# A nanobody against a Ureaplasma acyl carrier protein homolog

The target is an acyl carrier protein homolog from Ureaplasma parvum serovar 3, and the binder is a 116-residue nanobody.

Target sequence: MSINIKDLIMKIAKENKIALNMDNLNIELKSLGIDSLSAMNLIMKIEDQIGVQLPDEKLLKIKNLRDLINAFEDVLK

Starting binder: QLQLVESGGGLVQAGGSLRLSCTASGSTFVMGWFRQGPGKEREFVAVISSSGGTTYYVDSVKGRFTISRDNAKNTLYLQMNSLKSEDTAVYYCAAQEYYDASTTYWGKGTRVTVSS

This is the structural model for those sequences.
Amino acid sequence: MSINIKDLIMKIAKENKIALNMDNLNIELKSLGIDSLSAMNLIMKIEDQIGVQLPDEKLLKIKNLRDLINAFEDVLK
Amino acid sequence: QLQLVESGGGLVQAGGSLRLSCTASGSTFVMGWFRQGPGKEREFVAVISSSGGTTYYVDSVKGRFTISRDNAKNTLYLQMNSLKSEDTAVYYCAAQEYYDASTTYWGKGTRVTVSS
């Protein structure tokens, strides 16, 4: 089954009132007004939807949307 | 408005333990602990999922601190063991509601002082 991680992230973010900029994936999440708890909220909901849990080492390195997308794409390979 | 009230802070000797509690006035989704030491920015300590099945910790507290929650009591806990002087801080409870990850609710904080 093929999962489009970008589409899933956008869906969950919209459901949670988080504005994301998919036009520039390198903008840091905190610069978008997304604090550590907001980021964890989003990550945990994504994990629940796809049935995986990110390794701590990947989670700790997530600073922007590119990192978030890559982390989940990597665990779904 | 969701309100959070922390308790359990105090003065403790290095190597000692404290248990912090935070009671929420209503239902919460993700909850966490943050702390702010003297002259420092507020930093992430630990976070727990709404079910309690998933937790993450800052590296400096792994193995010493345990986050947990009792959803029947709307209460978040932080068990702090093997305390060090660098753990001295005001500890803040934080929470978000299920459908709004753009708003973080904060408690007023509880002070923890670890003496050598």

The site is mostly helical. Target Leu37, Met40 and Met44 form a nonpolar strip, with Asp35 at one end, Asn41 and Lys45 alongside, and acidic Glu47, Asp48 and Asp56 beyond. Numbering is sequential along each chain, with no antibody scheme applied. All structures and binding changes here are computed, and none is measured.

## The charged rim

The first variant carries F29E and T54R. Binder Phe29 rests against target Asn41 and Lys45, while binder Thr54 only grazes target Met44 and Gln53. The binder with both swaps is predicted to outbind the starting design by far, and becomes the running best.

Binder Glu29 forms a salt bridge with target Lys45 and a hydrogen bond with Asn41. Binder Arg54 pairs with target Glu47 and Asp56, lies against Met44 and Gln53, and bonds to the Leu54 backbone. Complementary charges probably explain the gain, though neither swap is tested alone.

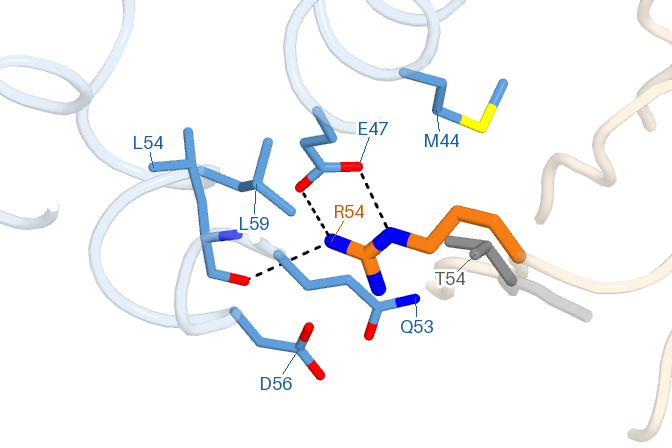
T54R, with the old side chain gray, the new one orange, and target residues including Met44, Glu47 and Asp56 blue. The close-ups each come from a single predicted structure, whose polar contacts are dashed; the text follows the consensus of the predictions, so the two can differ.

The next variant combines G32R, S49F, R54N and S102G. Binder Gly32 skims target Leu37, binder Ser49 and Ser102 touch target Met44 and Lys17 respectively, and binder Arg54 holds its salt bridges. Relative to the running best, the variant is expected to bind far worse. No reliable pose emerges, so lost charge pairing and crowding are only possible causes.

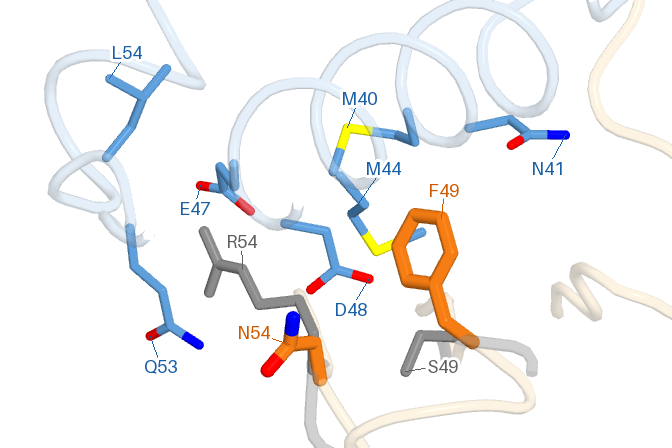
R54N and S49F laid onto the earlier design's pose, near target Met44, Glu47 and Asp48.

## Around target Leu37 and Asn41

S49D, Q96L, Y98P and S102L come together. Binder Ser49 touches target Met44, and binder Ser102 touches target Lys17. Binder Gln96 lies on target Leu37 and hydrogen-bonds to Ser38 and Asn41, while binder Tyr98 has no lasting contact. The combined change helps predicted binding, and all four swaps carry forward.

Binder Leu96 sits against target Leu37 and Asn41, and binder Leu102 reaches target Ile18 and Ile34. Binder Phe44 also picks up target Met40 and Leu60. Added nonpolar contact plausibly outweighs placing binder Asp49, still on target Met44, near the like charge of target Asp48. Binder Pro98 makes no steady contact, and individual contributions remain unresolved.

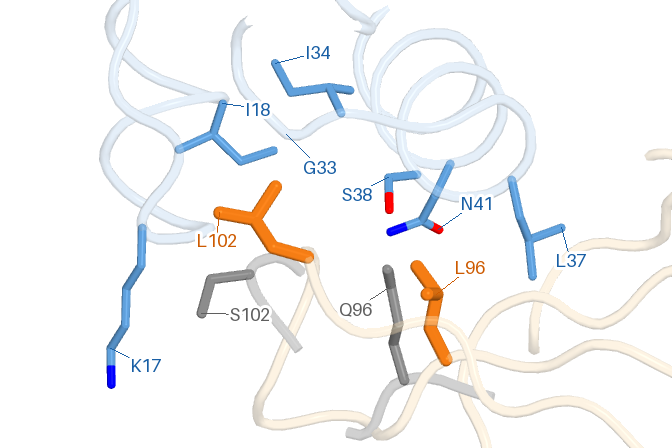
Q96L and S102L, with target Ile18, Ile34, Leu37 and Asn41.

T104Q replaces binder Thr104, which hydrogen-bonds to target Asp35 and touches Leu37. Carrying T104Q, the binder is predicted to attach much less firmly than the running best. Glutamine keeps both contacts, but binder Val30 and Arg54 come off target Met44. The longer side chain may shift how the binder sits.

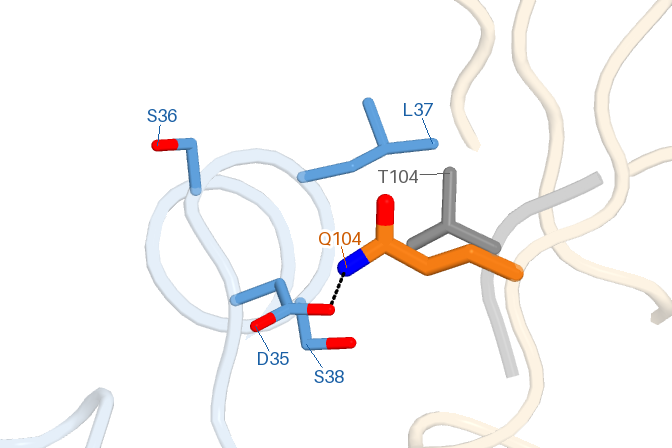
T104Q beside target Asp35, Ser36, Leu37 and Ser38.

E29R and G32E alter binder Glu29, paired with target Lys45, and binder Gly32, at the fringe of target Leu37. Compared with the running best, these swaps produce much looser modelled binding. The pose is uncertain. Arginine could repel target Lys45, and glutamate could be costly to bury beside a leucine.

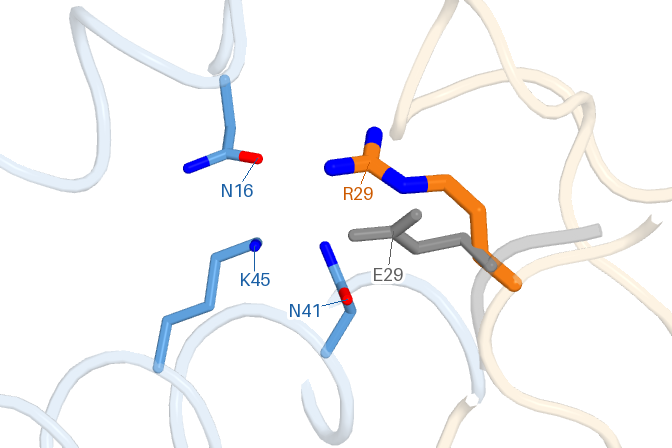
E29R, with target Asn16, Asn41 and Lys45.

V30L enlarges binder Val30, which nestles against target Leu37, Asn41 and Met44. The binder with V30L is predicted to underperform the running best by a wide margin. Leucine adds target Met40, but binder Val47 and Asp49 lose target Met44, and binder Arg54 loses its bond to the target Glu47 backbone. The extra bulk seems to lift its neighbors away.

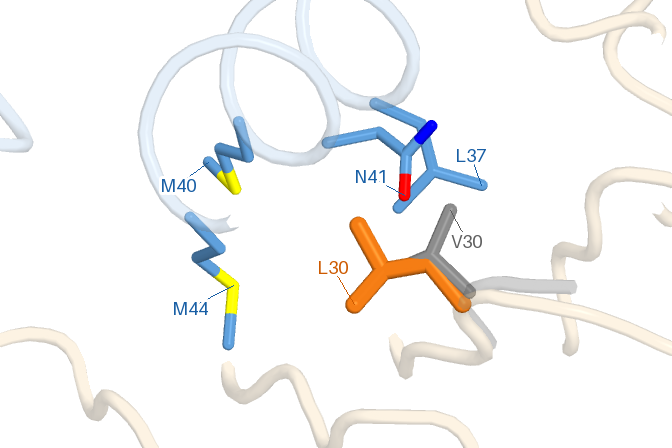
V30L among target Leu37, Met40, Asn41 and Met44.

D49M and A101Q are paired next. Binder Asp49 touches target Met44 near Asp48. Binder Ala101 contacts target Asn16 and Ile18, and its backbone bonds to target Ser38. Relative to the running best, the pair is expected to bind far worse.

Binder Met49 keeps target Met44 and removes the like-charge pairing. Binder Gln101 keeps the backbone bond and adds a hydrogen bond to target Asn41, but gives up alanine's packing, and binder Glu29 loses its salt bridge. Glutamine may fit poorly here, although either swap could be responsible.

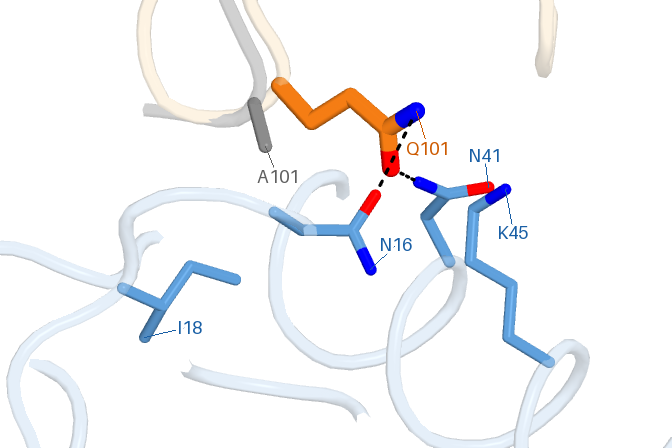
A101Q near target Asn16, Ile18, Asn41 and Lys45.

## The acidic patch and the nonpolar strip

R54Y replaces binder Arg54, which now lies on target Met44, forms salt bridges with Glu47 and Asp48, and bonds to the Glu47 and Val52 backbones. The change badly hurts predicted binding. Tyrosine covers much the same surface and keeps the target Glu47 backbone bond, but the salt bridges and the Val52 bond disappear. Packing apparently cannot substitute for positive charge here.

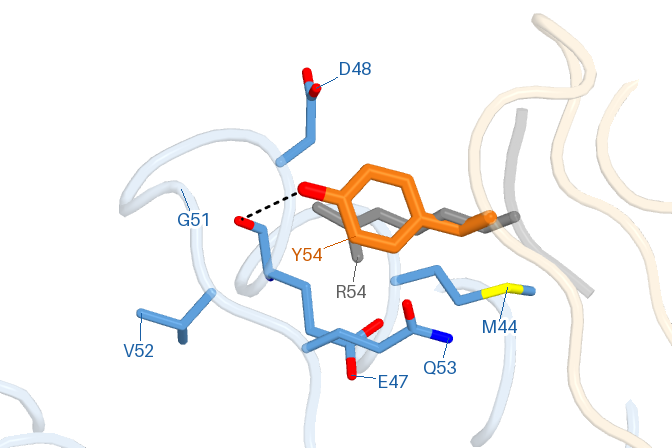
R54Y, with target Met44, Glu47, Asp48 and Gln53.

A94L and L96N change binder Ala94, which scarcely reaches target Leu37, and binder Leu96, which rests on target Leu37 and Asn41. Carrying both, the binder is expected to attach less firmly than the running best. Binder Leu94 adds no real contact, while binder Asn96 keeps target Leu37 and hydrogen-bonds to Asn41. Poorer nonpolar cover may be the cost, despite a regained salt bridge between binder Asp100 and target Lys17.

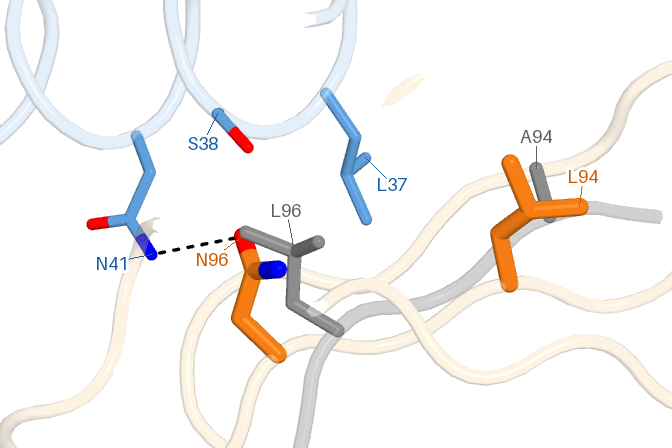
L96N and A94L beside target Leu37, Ser38 and Asn41.

Another variant combines R54N, Y56I, A94V and L102K. Binder Arg54 pairs with target Glu47 and Asp48. Binder Tyr56 contacts target Met44, Gln53, Asp56 and Leu59, and bonds to Glu47 and the Leu54 backbone. Binder Ala94 grazes target Leu37, and binder Leu102 touches target Ile18 and Ile34. Compared with the running best, these swaps produce looser computed binding.

Binder Asn54 hardly reaches the target, binder Ile56 packs without hydrogen bonds, and binder Lys102 moves to target Lys17. The lost polar bonds probably outweigh gains such as binder Val94 settling on target Leu37.

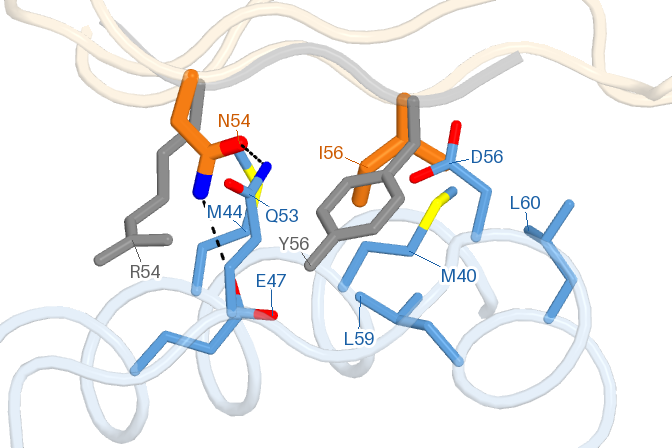
Y56I and R54N, with target Met40, Met44, Glu47 and Asp56.

V30Y, Y56F, L96V and T104D span the interface. Binder Val30 and Leu96 share target Leu37 and Asn41, while binder Tyr56 and Thr104 hydrogen-bond to target Glu47 and Asp35 respectively. The binder with these swaps is predicted to fall far below the running best. Without a dependable pose, contacts cannot explain this. Crowding at binder position 30 and an aspartate facing target Asp35 are possible causes.

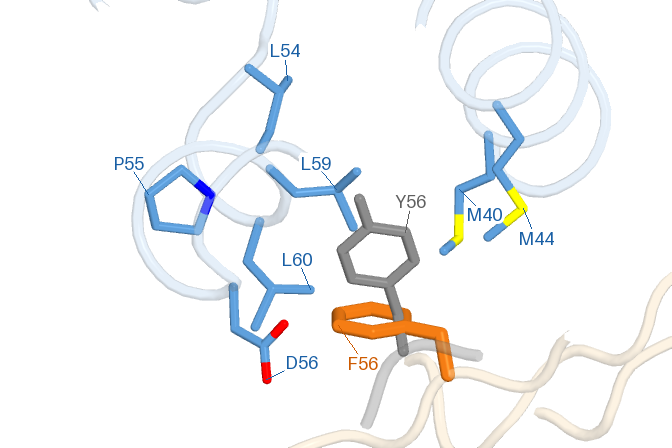
Y56F near target Met40, Met44, Asp56 and Leu59.

E29L, T55Y, L96W and T104L follow. Binder Glu29 pairs with target Lys45, and the binder Thr55 backbone bonds to target Gln53. Binder Leu96 and Thr104 touch target Leu37, the latter also bonding to target Asp35. Relative to the running best, the set is expected to bind much worse. Its placement is unresolved, but it removes polar partners and adds bulk, either of which could matter.

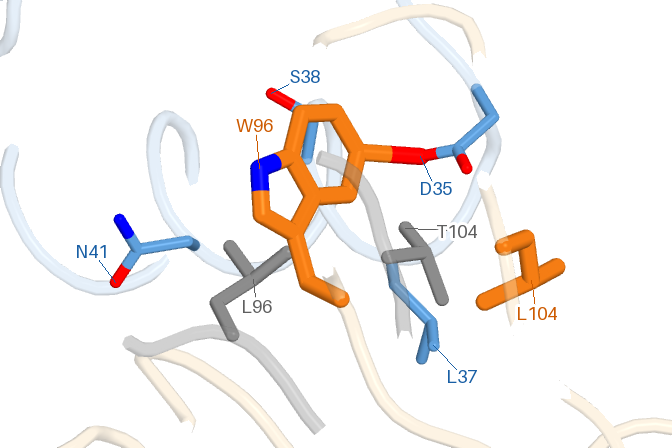
L96W and T104L, with target Asp35, Leu37, Ser38 and Asn41.

Y56H replaces binder Tyr56, whose ring lies among target Met44, Gln53, Asp56 and Leu59, with hydrogen bonds to Glu47 and the Leu54 backbone. The change helps predicted binding and joins the running best. Histidine keeps most of the packing and hydrogen-bonds to both target Glu47 and Asp56, while binder Arg54 trades its target Glu47 backbone bond for a bond to Gln53. A compact ring with two nitrogens seems well suited to the space between these carboxylates.

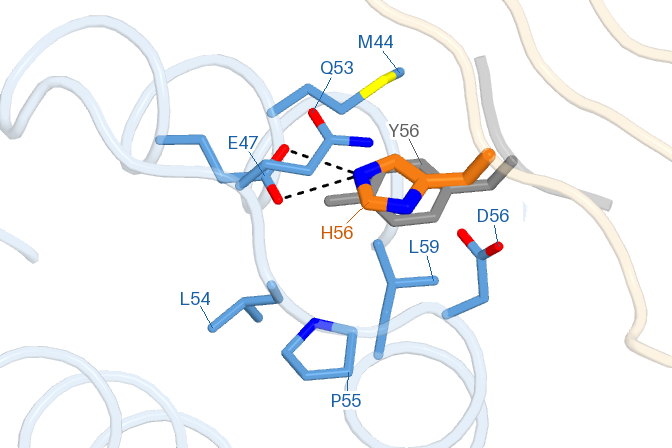
Y56H among target Met44, Glu47, Gln53, Asp56 and Leu59.

V30F, T55S, H56V and A101T are made together. Binder Val30 sits on the nonpolar strip, the binder Thr55 backbone bonds to target Gln53, binder His56 links target Glu47 and Asp56, and binder Ala101 touches target Ile18. Carrying these swaps, the binder is predicted to attach far less firmly than the running best.

Binder Phe30 adds target Met40, but binder Ser55 and Val56 lack the old hydrogen bonds, and binder Thr101 leaves target Ile18. As with V30L, binder Val47 and Asp49 lose target Met44, suggesting that bulk at binder position 30 contributes.

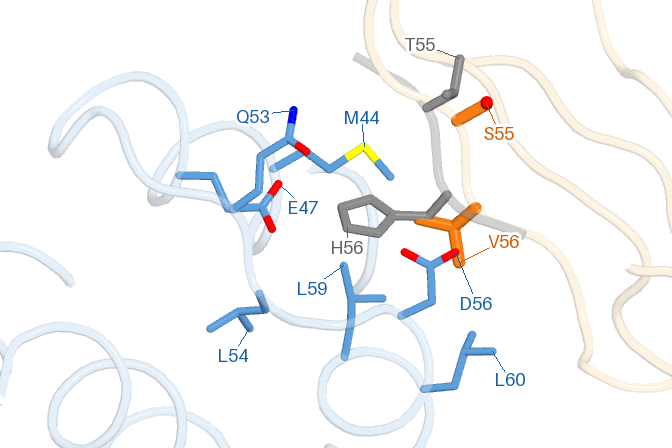
H56V and T55S, with target Met44, Glu47, Gln53 and Asp56.

## The two ends of the site

T104H exchanges binder Thr104, the partner of target Asp35 and Leu37, for a ring. Compared with the running best, it produces looser modelled binding. Histidine keeps the hydrogen bond to target Asp35 but loses Leu37, suggesting that the bond alone does not reproduce threonine's compact fit.

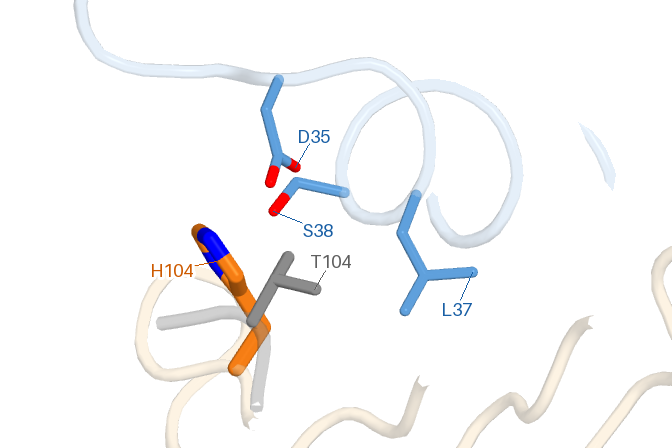
T104H beside target Asp35, Leu37 and Ser38.

R54H and L102E change binder Arg54, paired with target Glu47 and Asp48, and binder Leu102, now resting on target Ile34. The binder with both is predicted to underperform the running best. Binder His54 offers those acids hydrogen bonds in place of salt bridges, and binder Glu102 merely brushes target Lys17. Weaker charge pairing and lost nonpolar contact may both count.

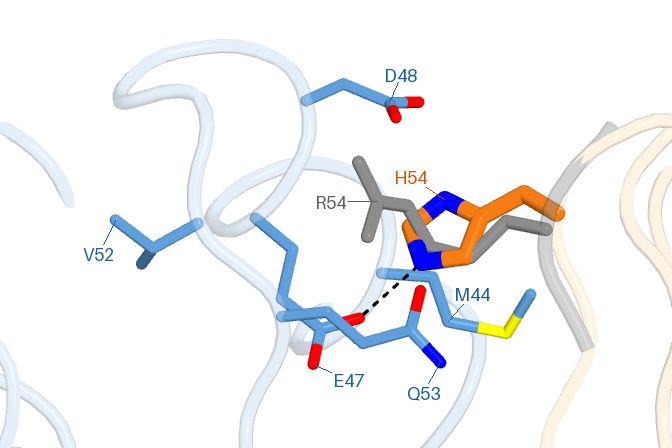
R54H near target Met44, Glu47, Asp48 and Gln53.

G32L and L102H replace binder Gly32, just within reach of target Leu37, and binder Leu102, on target Ile34. Relative to the running best, the pair is expected to bind worse. Binder Leu32 gains packing against target Leu37, but binder His102 leaves target Ile34 to bond with the Lys17 backbone, and binder Phe34 loses target Ser36. The new contacts apparently do not repay the lost ones.

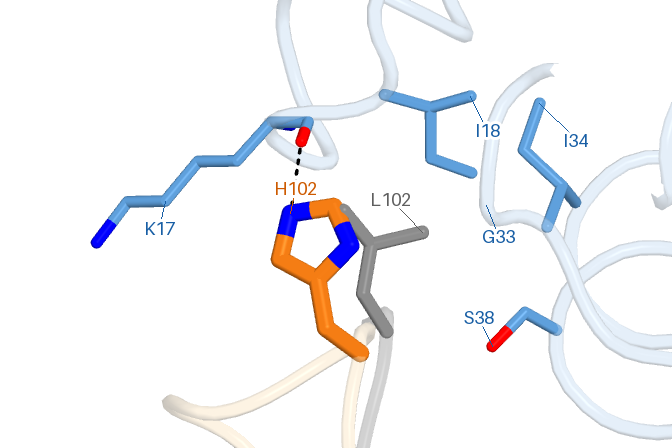
L102H, with target Lys17, Ile18 and Ile34.

T104Y puts tyrosine where binder Thr104 bonds to target Asp35 and leans on Leu37. The change hurts predicted binding relative to the running best. Tyrosine only rests against target Asp35, with neither the hydrogen bond nor the Leu37 contact. It is probably too long to serve both neighbors.

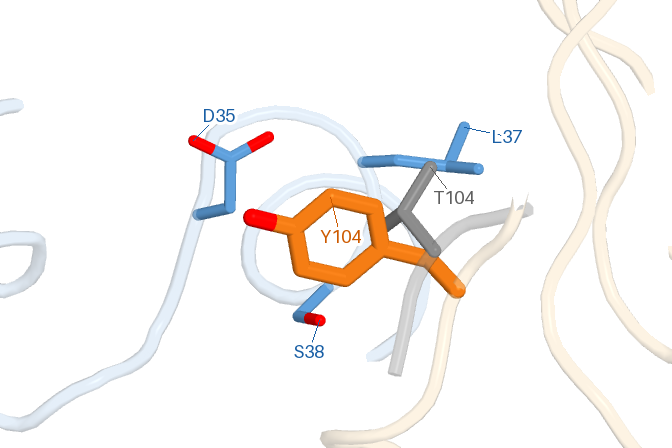
T104Y near target Asp35, Leu37 and Ser38.

## The whole interface

The best design overall is the Y56H variant, which carries F29E, S49D, T54R, Y56H, Q96L, Y98P and S102L. It is predicted to bind far better than the start, with a confidently modelled interface.

Final binder: QLQLVESGGGLVQAGGSLRLSCTASGSTEVMGWFRQGPGKEREFVAVIDSSGGRTHYVDSVKGRFTISRDNAKNTLYLQMNSLKSEDTAVYYCAALEPYDALTTYWGKGTRVTVSS

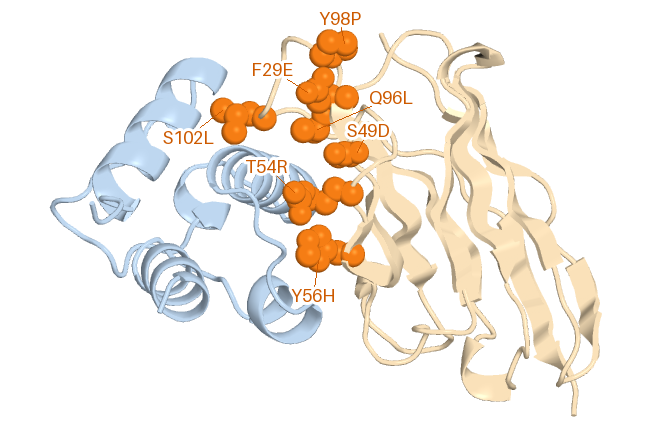
The final complex, with the target pale blue, the binder pale orange and side chains that differ from the start as orange spheres.

The predictions favor a nonpolar center bordered by matching charges and hydrogen bonds. At the target's acidic patch, single swaps support binder Arg54 for salt bridges to target Glu47 and Asp48, and binder His56 for hydrogen bonds to target Glu47 and Asp56. They also support small, branched residues at binder Val30, on the nonpolar strip, and binder Thr104, between target Asp35 and Leu37.

Support is less direct for residues changed only in groups: acidic binder Glu29 facing target Lys45, nonpolar binder Leu96 and Leu102 on target Leu37 and Ile34, and small binder Ala101 beside target Ile18. Binder Phe44 and Val47 cover target Met40, and binder Lys62 pairs with target Asp56, but none of these three is varied.

The predictions disfavor enlarging binder positions 30 or 104 and removing the positive charge at 54. Every combination that replaces binder Glu29, Gly32, Leu96, Ala101 or Leu102 also falls behind. An added contact offers little predicted benefit when it displaces neighbors from target Met44 or breaks the surrounding polar bonds.